# Dressing a strand-and-loop surface: an antibody against a DUF1653 domain

## The surface under the antibody

The surface we looked at was a patch of strands and loops, greasy and aromatic in the middle with charged residues around it. It belongs to a DUF1653 domain-containing protein, a name that marks a domain of unknown function. The binder was an antibody Fv, with a heavy-chain and a light-chain variable domain. Every binding label in this talk was computed from a predicted interface, and the structures were predicted too; nothing was measured.

Target sequence: MPPVPGIYRHYKGALYEVLGSAQHSENEETLVVYRALYGEYGLWVRPLAMFTETVEQDGQTRPRFALEKAF

Starting binder, heavy-chain then light-chain: VH: EVQLQQSGAELVRPGASVKLSCKASGYTFTRRGMHWVKQTPVHGLEWIGAIVPRFGFQVYNQKFKGKATLTADISSTTAYMELRSLTSEDSAVYFCISDEPKDYLGYWGQGTTLTVSS VL: DIVMTQSPSSLAVSAGEKVTLSCKSSQSSLDDLNKKDSLAWYQQKPGLSPTLLIYWASTRASGVPDRFTGSGSGTDFTLTITSVQAEDLAVYYCKQGDQVWTFGGGTKLEIK

Backbone model:
Amino acid sequence: MPPVPGIYRHYKGALYEVLGSAQHSENEETLVVYRALYGEYGLWVRPLAMFTETVEQDGQTRPRFALEKAF
Amino acid sequence: EVQLQQSGAELVRPGASVKLSCKASGYTFTRRGMHWVKQTPVHGLEWIGAIVPRFGFQVYNQKFKGKATLTADISSTTAYMELRSLTSEDSAVYFCISDEPKDYLGYWGQGTTLTVSS
Amino acid sequence: DIVMTQSPSSLAVSAGEKVTLSCKSSQSSLDDLNKKDSLAWYQQKPGLSPTLLIYWASTRASGVPDRFTGSGSGTDFTLTITSVQAEDLAVYYCKQGDQVWTFGGGTKLEIK
């Protein structure tokens, strides 16, 4: 399931704005389009599976990006 | 030119609260985050947290959750930090820092000295 | 929690000497997005606000003299000053992170 647009918190604490998802025109991979809410507010893409994956931190499994507020 | 003008020195009593301000100019306030840092001789520089003015979201150092509350007023391009339940350990110089607005040159305010004394 | 350890805590050197300041992170400083080390060095001269010297571990900020060099990656970082001058009297701080920040304890540099 593609992530809904909204504000997400990375497991290391930083905030990101998800704008939506796009299809890669060359390989049809679904990419999440999101903005870092720090620095120059840069725009980034990440494969859907990598955006929605879980990580291990301090012996706990958590999402790499957790929804803070849906738009 | 980016400028961060912080409010003047404060002398307050233990148990009180204080609200420090940081007026920003010279850049689009909603396109950069604002950080707050505490400086003491014992601990050096300590990051308190940051606010994202566009959305009103904060990121806090766990140590300062419950002590500090970060807010921003977009119309006046001013960031605020409220410190509550003051003790002598809150005596410090507090800086606001604009998130990398240009060429990765962080802009630091001049600092506000807070003295908590009975 | 990330811990940043700087060493030495202080030192005094003669003008013209080379100094090497260490900064070690308990976790990798590699940024998840841009794959660069989110490690910066700041200089704070007496009575002044800190100023940025180095970002991304080794990129010199605009206007910073060539004698300041940042190096290292991952968890181990170094600031080198190749010919210390009198105006370099300051406390030097490393900082990890782009939005969530952790500072090292600082290194005080004195000029004999």
């Amino acid at each position: 399931m593609p992530p809904v647009p909204g504000i997400y918190r990375h497991y290391k604490g930083a905030l990101y704005e998800v704008l939506g998802s796009a299809q890669h025109s060359e390989n049809e991979e679904t990419l999440v389009v999101y903005r870092a809410l720090y620095g120059e507010y840069g725009l980034w893409v990440r494969p859907l599976a990598m955006f929605t994956e879980t990580v291990e931190q301090d012996g706990q499994t958590r999402p790499r990006f957790a929804l803070e507020k849906a738009f | 030119e980016v400028q961060l003008q912080q409010s003047g020195a404060e002398l307050v009593r233990p148990g009180a609260s204080v609200k420090l301000s940081c007026k920003a100019s010279g850049y689009t306030f909603t396109r950069r985050g604002m950080h707050w840092v505490k400086q003491t001789p014992v601990h050096g520089l300590e990051w308190i947290g940051a606010i994202v003015p566009r959305f009103g979201f904060q990121v806090y150092n766990q140590k300062f959750k419950g002590k500090a509350t970060l807010t921003a007023d977009i119309s006046s391009t001013t960031a605020y930090m409220e410190l509550r339940s003051l003790t002598s350990e809150d005596s410090a110089v507090y800086f606001c820092i604009s998130d990398e607005p240009k060429d990765y040159l962080g802009y630091w305010g001049q600092g506000t000295t807070l003295t908590v004394s009975s | 929690d990330i811990v940043m350890t700087q060493s030495p805590s202080s030192l005094a050197v003669s003008a013209g000497e080379k100094v090497t300041l260490s900064c070690k992170s308990s976790q990798s400083s590699l940024d998840d997005l841009n794959k660069k080390d989110s490690l910066a060095w700041y200089q704070q001269k007496p009575g002044l606000s800190p100023t940025l010297l180095i970002y991304w571990a080794s990129t010199r900020a605009s206007g910073v003299p060539d004698r300041f060099t940042g190096s290292g990656s991952g968890t181990d970082f170094t600031l080198t000053i190749t010919s210390v001058q009198a105006e370099d009297l300051a406390v030097y701080y490393c900082k990890q992170g782009d939005q969530v920040w952790t500072f090292g304890g600082g290194t005080k540099l004195e000029i004999k």

Residue numbers run sequentially along each chain, so they are not standard antibody numbers.

In the starting model, heavy-chain F55 and F57 in CDR-H2 covered target I7, L15, L37 and F71. Light-chain L33 in CDR-L1 sat against target Y16, Y34 and W44, while Q99 in CDR-L3 reached target A14 and Y38. Target R35, R46 and R64 supplied positive charge nearby, and E17 and E40 supplied negative charge.

## Trial 1: light-chain D32E

D32, in CDR-L1, hydrogen-bonded to target H10 and formed salt bridges with target R46 and R64. As for D32E, the binder was predicted to end up binding better, and the mutation was carried forward. E32 kept the hydrogen bond to H10 and the salt bridge with R64 but gave up R46. The same charge on a longer side chain perhaps suited this basic corner, though the contact changes alone did not explain the gain.

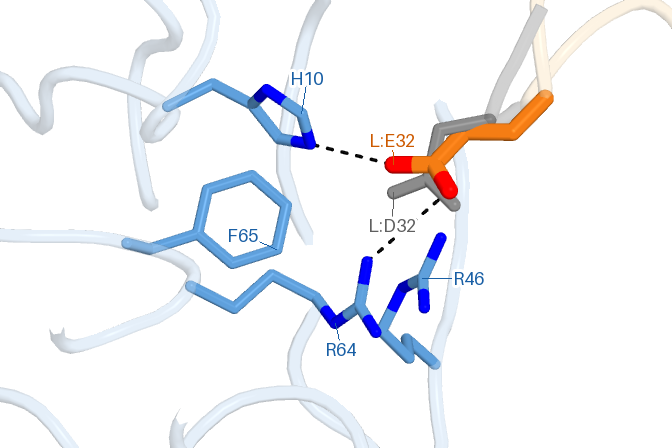
Light-chain D32E, old side chain gray, new one orange, with target H10, R46, R64 and F65 in blue. Only one of the repeated predictions is pictured each time, with dashes for its possible hydrogen bonds; the description keeps to bonds found in a majority of the models.

## Trial 2: light-chain L33K and D98G

L33 lay in CDR-L1 against target Y16, Y34 and W44; D98, in CDR-L3, rested on target Y38. Once the L33K and D98G variant was considered, binding was expected to decrease relative to the best design so far, which stayed unchanged. K33 still met Y34 and W44, but it lost Y16 and brought a positive charge near target R46. G98 had almost nothing left to offer Y38. A charge replacing a greasy side chain was a plausible cost, but the pair could not be separated.

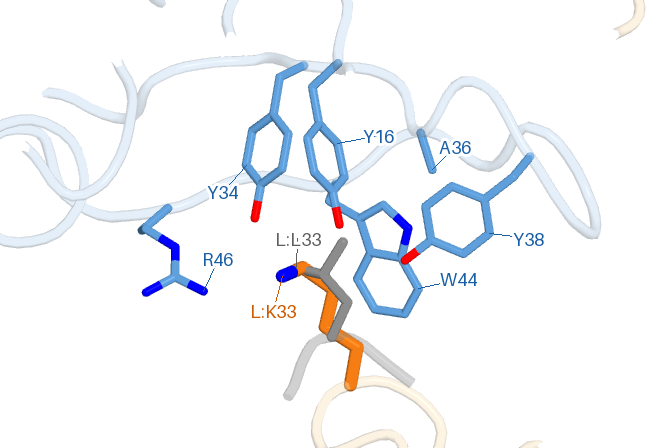
Light-chain L33K, with target Y16, Y34, A36, Y38, W44 and R46.

## Trial 3: light-chain N34V

N34, next along CDR-L1, only grazed target W44. It was N34V whose predicted consequences we examined here: binding held level with the best design so far, and N34 was retained. V34 made no lasting contact with the target. Since N34 had contributed so little, there was probably little to lose.

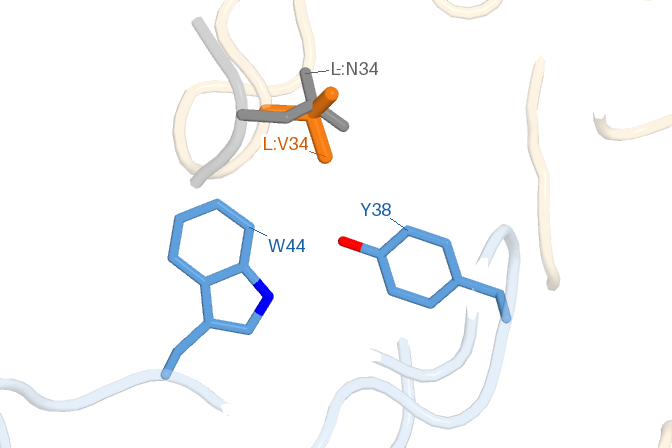
Light-chain N34V, with target Y38 and W44.

## Trial 4: heavy-chain P101D and Y104P

Both residues sat in CDR-H3. P101 packed against target E40, and Y104 lightly touched target G39 and E40. With P101D and Y104P present, the binder's hold on the target was predicted to loosen, so neither was kept. D101 and P104 both lost steady contact, and heavy-chain R32, G33 and D99 lost their contacts with target Y41. An acidic side chain near acidic E40 may have been unwelcome, though the pair left the blame unassigned.

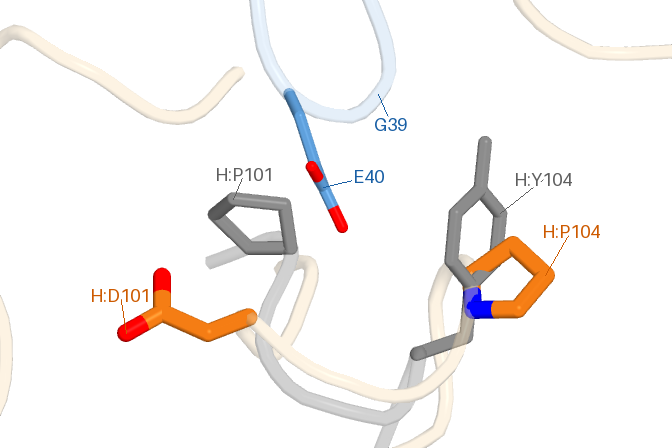
Heavy-chain P101D and Y104P, with target G39 and E40.

## Trial 5: heavy-chain F57W and light-chain Q99Y

F57, in CDR-H2, packed on target I7, L15, E68 and K69. Across the interface, Q99 in CDR-L3 packed on target A14, L15 and Y38, and its side chain hydrogen-bonded to the backbone of L15 and L37. As for F57W with Q99Y, the binder was predicted to end up binding far worse, and the best design so far stood. The model could not place either new residue reliably, so there were no new contacts to interpret. Both side chains were bulkier, and crowding was one possibility.

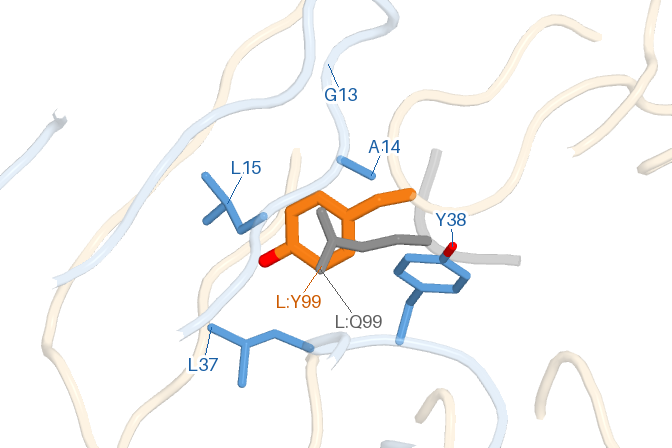
Light-chain Q99Y, with target G13, A14, L15, L37 and Y38.

## Trial 6: heavy-chain G33R and F55L

G33, in CDR-H1, made a backbone hydrogen bond to target Y41. F55, in CDR-H2, packed on target I7, E17, L37 and F71. Once G33R and F55L were considered together, binding was expected to decrease relative to the best design so far, and both were dropped. R33 kept the bond to Y41 and added one to the backbone of L37, but L55 held on to only I7 and L37. Losing the aromatic ring beside F71 may have mattered, although the two changes were never tested apart.

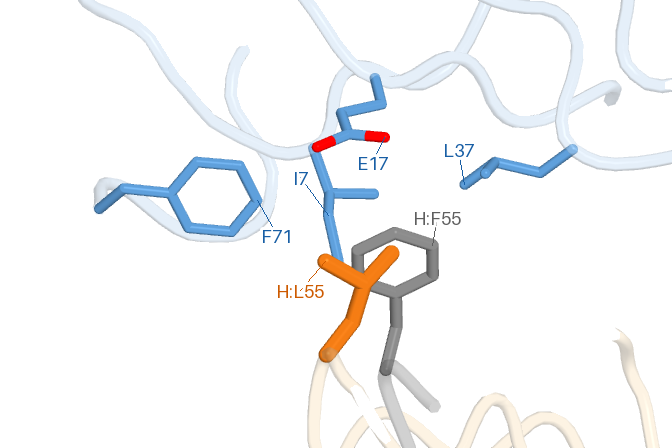
Heavy-chain F55L, with target I7, E17, L37 and F71.

## Trial 7: heavy-chain R32F and G33F

These neighbors in CDR-H1 both faced target Y41: R32 through its side chain, G33 through a backbone hydrogen bond. It was the R32F and G33F pair whose predicted consequences came next: binding improved, and both mutations were carried forward. F32 still packed on Y41. F33 kept the backbone bond and also covered target L15 and L37, which glycine, having no side chain, could not do. That added greasy contact was a likely contributor, but the gain belonged to the pair.

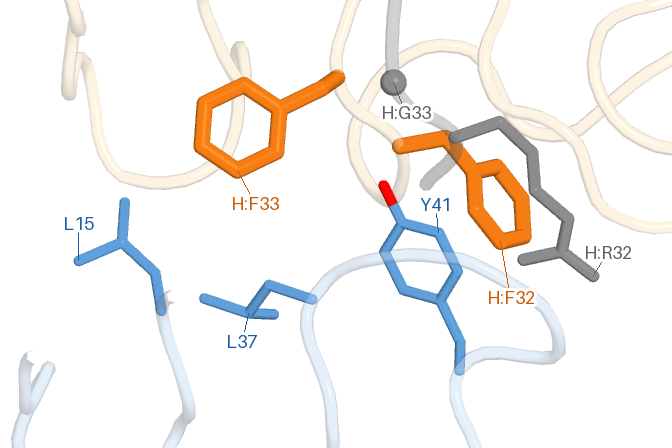
Heavy-chain R32F and G33F, with target L15, L37 and Y41.

## Trial 8: heavy-chain D99I and light-chain E32D

D99, in CDR-H3, hydrogen-bonded to target Y41 and packed on it. In the model of the new best design, light-chain E32 had no steady target contact. With D99I and E32D present, the binder's hold on the target was predicted to loosen greatly, and neither was kept. I99 touched nothing consistently, while D32 packed on target H10 and K12 and formed a salt bridge with K12. The light-chain contacts therefore did not explain the drop; replacing a polar partner of Y41 with a greasy one might have.

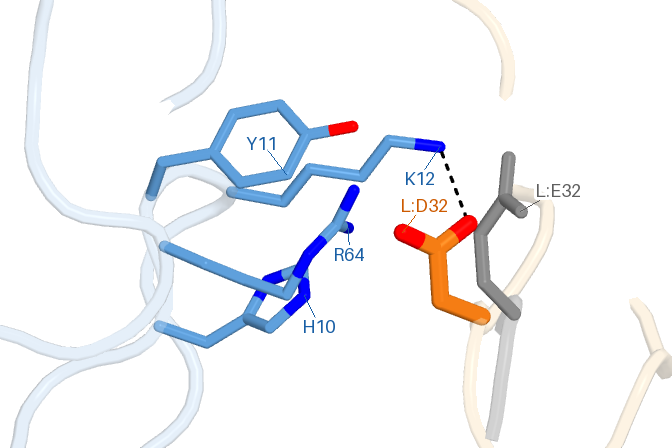
Light-chain E32D, with target H10, Y11, K12 and R64.

## Trial 9: heavy-chain Y104P

Here Y104P appeared alone. Y104 now packed on target E40. As for Y104P, the binder was predicted to end up binding about as well as the best design so far, which kept its tyrosine. P104 lost that contact without a visible penalty, suggesting that the tyrosine's touch at the rim counted for little.

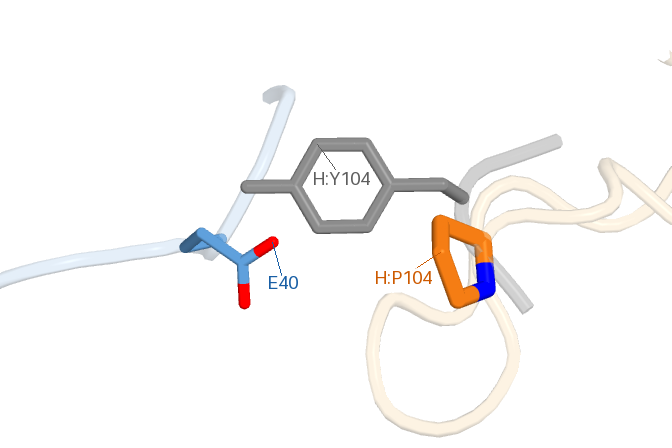
Heavy-chain Y104P, with target E40.

## Trial 10: heavy-chain P101D

This was the other half of the earlier CDR-H3 pair, with P101 again packed on target E40. Once the P101D variant was considered, binding was expected to decrease relative to the best design so far, and P101 stayed. D101 lost E40 and merely brushed G39. Two negative charges near each other would tend to repel, a reasonable reading of this result.

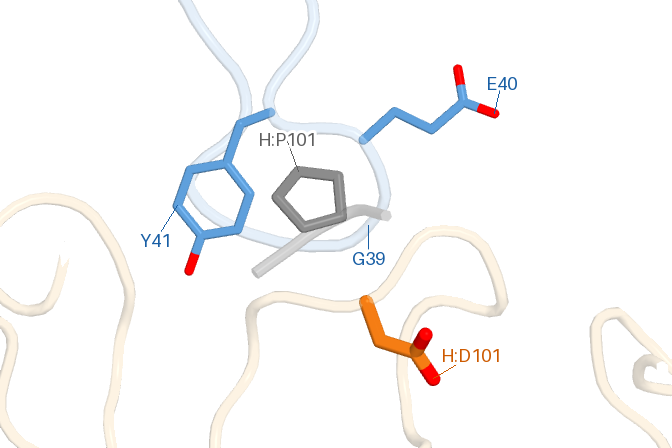
Heavy-chain P101D, with target G39, E40 and Y41.

## Trial 11: heavy-chain F33P

F33 packed on target L15 and L37 and kept its backbone hydrogen bond to Y41. It was F33P whose predicted consequences were at issue: binding became far worse, and F33 was retained. P33 packed on Y41 but lost L15, L37 and the backbone bond. Proline is smaller and has no aromatic ring, so the lost greasy cover probably contributed.

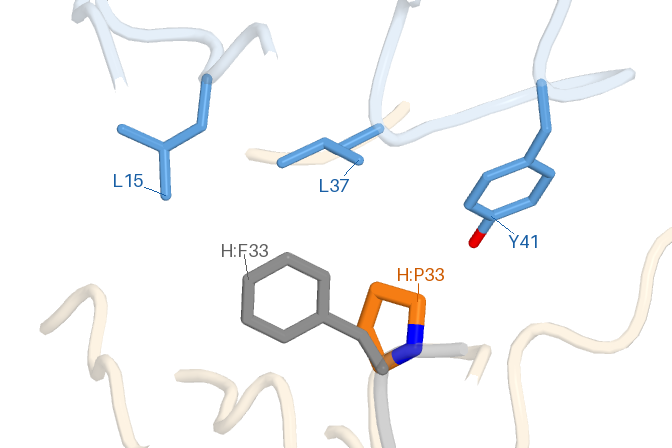
Heavy-chain F33P, with target L15, L37 and Y41.

## Trial 12: heavy-chain F55Y and D99I

F55 packed on target I7, E17 and F71, with a backbone hydrogen bond to K69. D99 again held target Y41. With F55Y and D99I present, the binder's hold on the target was predicted to loosen, and the best design so far was unchanged. Y55 kept the packing and gained a hydrogen bond to E17, but I99 lost Y41, and heavy-chain R54 lost its salt bridge with E17. Lost polar contacts offered a plausible account, without dividing it between the mutations.

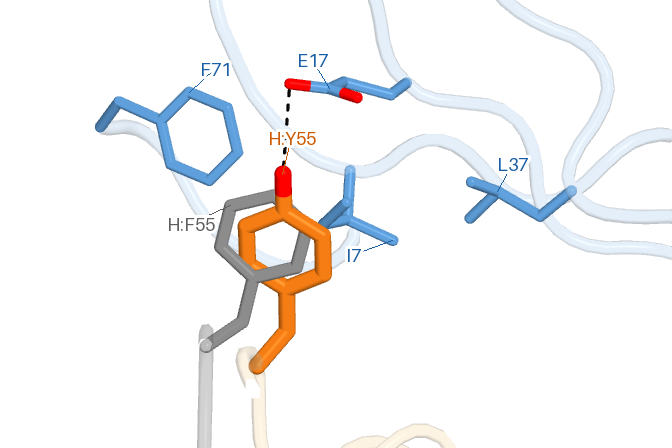
Heavy-chain F55Y, with target I7, E17, L37 and F71.

## Trial 13: heavy-chain P101W

P101 still rested on target E40. As for P101W, the binder was predicted to end up binding worse, and proline stayed. W101 packed on both G39 and E40, so it touched more of the target, not less. The contacts did not explain the decline.

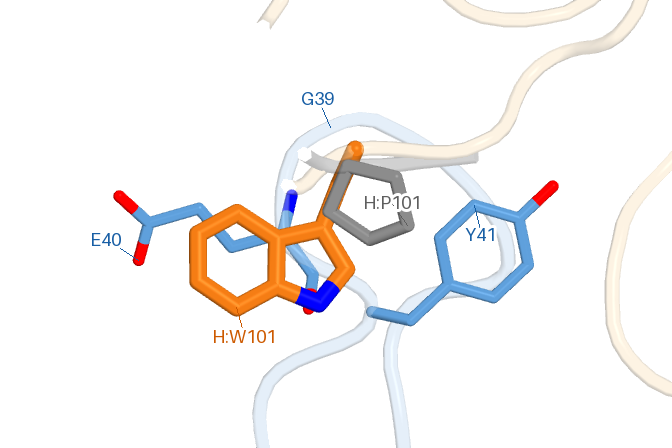
Heavy-chain P101W, with target G39, E40 and Y41.

## Trial 14: heavy-chain F32K

F32 packed on target Y41. Once the F32K variant was considered, binding was expected to decrease relative to the best design so far, so F32 remained. K32 also packed on Y41, but heavy-chain R54 lost its salt bridge with target E17. A flexible charged chain was probably a poorer partner for the tyrosine than an aromatic ring.

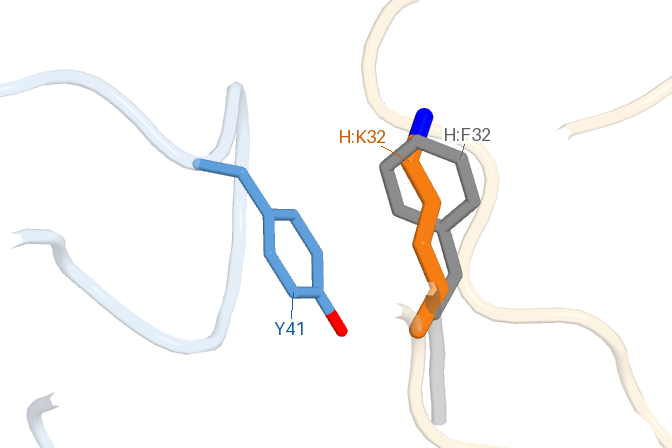
Heavy-chain F32K, with target Y41.

## Trial 15: heavy-chain R31Y

R31, in CDR-H1, placed its positive charge near target R35. It was R31Y whose predicted consequences we weighed here: binding held, and R31 was retained. Y31 packed on R35 and hydrogen-bonded to it. Removing the like charges looked sensible, yet brought no predicted gain; this edge position seemed tolerant.

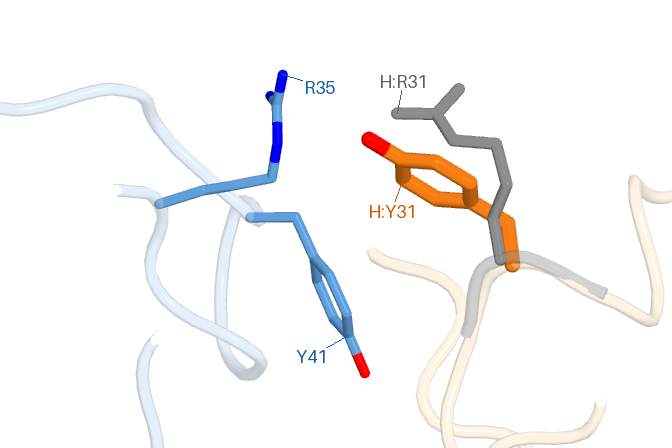
Heavy-chain R31Y, with target R35 and Y41.

## Trial 16: light-chain N34H

N34 made only faint contact with target Y38 and W44. With N34H present, the binder's hold on the target was predicted to tighten, and H34 was carried forward. H34 packed on both residues. An aromatic ring beside two others was a likely advantage, and one that valine had not supplied here.

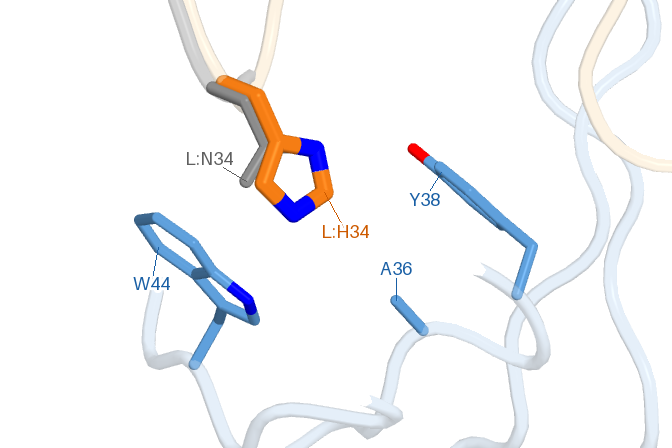
Light-chain N34H, with target A36, Y38 and W44.

## Trial 17: light-chain Q99N

Q99 packed on target L15 and Y38, and its side chain hydrogen-bonded to the backbone of L15 and L37. As for Q99N, the binder was predicted to end up binding better, and N99 was carried forward. N99 kept all of those contacts. Nearby, light-chain D98 gained packing on A14 and L30 gained a backbone hydrogen bond to K12, while E32 lost a salt bridge with K12. The shorter side chain, with the same amide group, perhaps fitted more easily.

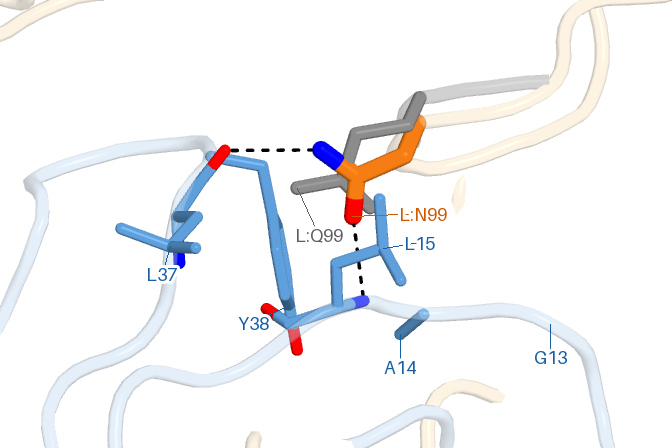
Light-chain Q99N, with target G13, A14, L15, L37 and Y38.

## The design we ended with

The overall best design carried heavy-chain R32F and G33F with light-chain D32E, N34H and Q99N. It was predicted to bind far better than the starting design.

Final binder, heavy-chain then light-chain: VH: EVQLQQSGAELVRPGASVKLSCKASGYTFTRFFMHWVKQTPVHGLEWIGAIVPRFGFQVYNQKFKGKATLTADISSTTAYMELRSLTSEDSAVYFCISDEPKDYLGYWGQGTTLTVSS VL: DIVMTQSPSSLAVSAGEKVTLSCKSSQSSLDELHKKDSLAWYQQKPGLSPTLLIYWASTRASGVPDRFTGSGSGTDFTLTITSVQAEDLAVYYCKQGDNVWTFGGGTKLEIK

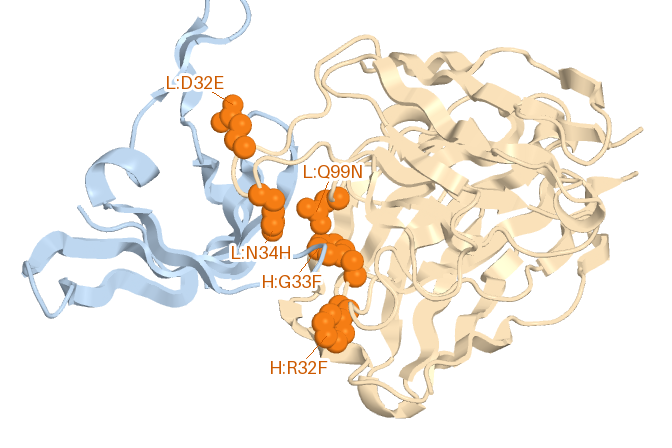
The whole final complex, target pale blue and binder pale orange, with side chains that differ from the start as orange spheres.

## What this target wants from a binder

The predictions favored a greasy, aromatic heavy-chain center. Phenylalanine at 33 covered target L15 and L37, and phenylalanine at 32 met Y41; proline at 33 and lysine at 32 were each predicted to be worse. Phenylalanines 55 and 57 covered the I7 side of the patch. Their replacements fared badly, but only in pairs, so the case for keeping them is suggestive.

At heavy-chain 99, aspartate suited Y41, and isoleucine appeared only in losing pairs. Beside E40, proline at 101 was preferred to aspartate or tryptophan. Positions 31 and 104 tolerated the single changes tried.

On the light chain, the predictions favored glutamate at 32 near H10 and R64, histidine at 34 near Y38 and W44, and a compact amide at 99 reaching the backbone of L15 and L37. Leucine at 33 suited the Y16, Y34 and W44 pocket, though lysine was tried there only alongside D98G.

The things to avoid, then, were acid beside E40, loss of greasy cover over L15 and L37, and, more tentatively, bulky rings at heavy-chain 57 or light-chain 99. More contact was not automatically better, as P101W showed.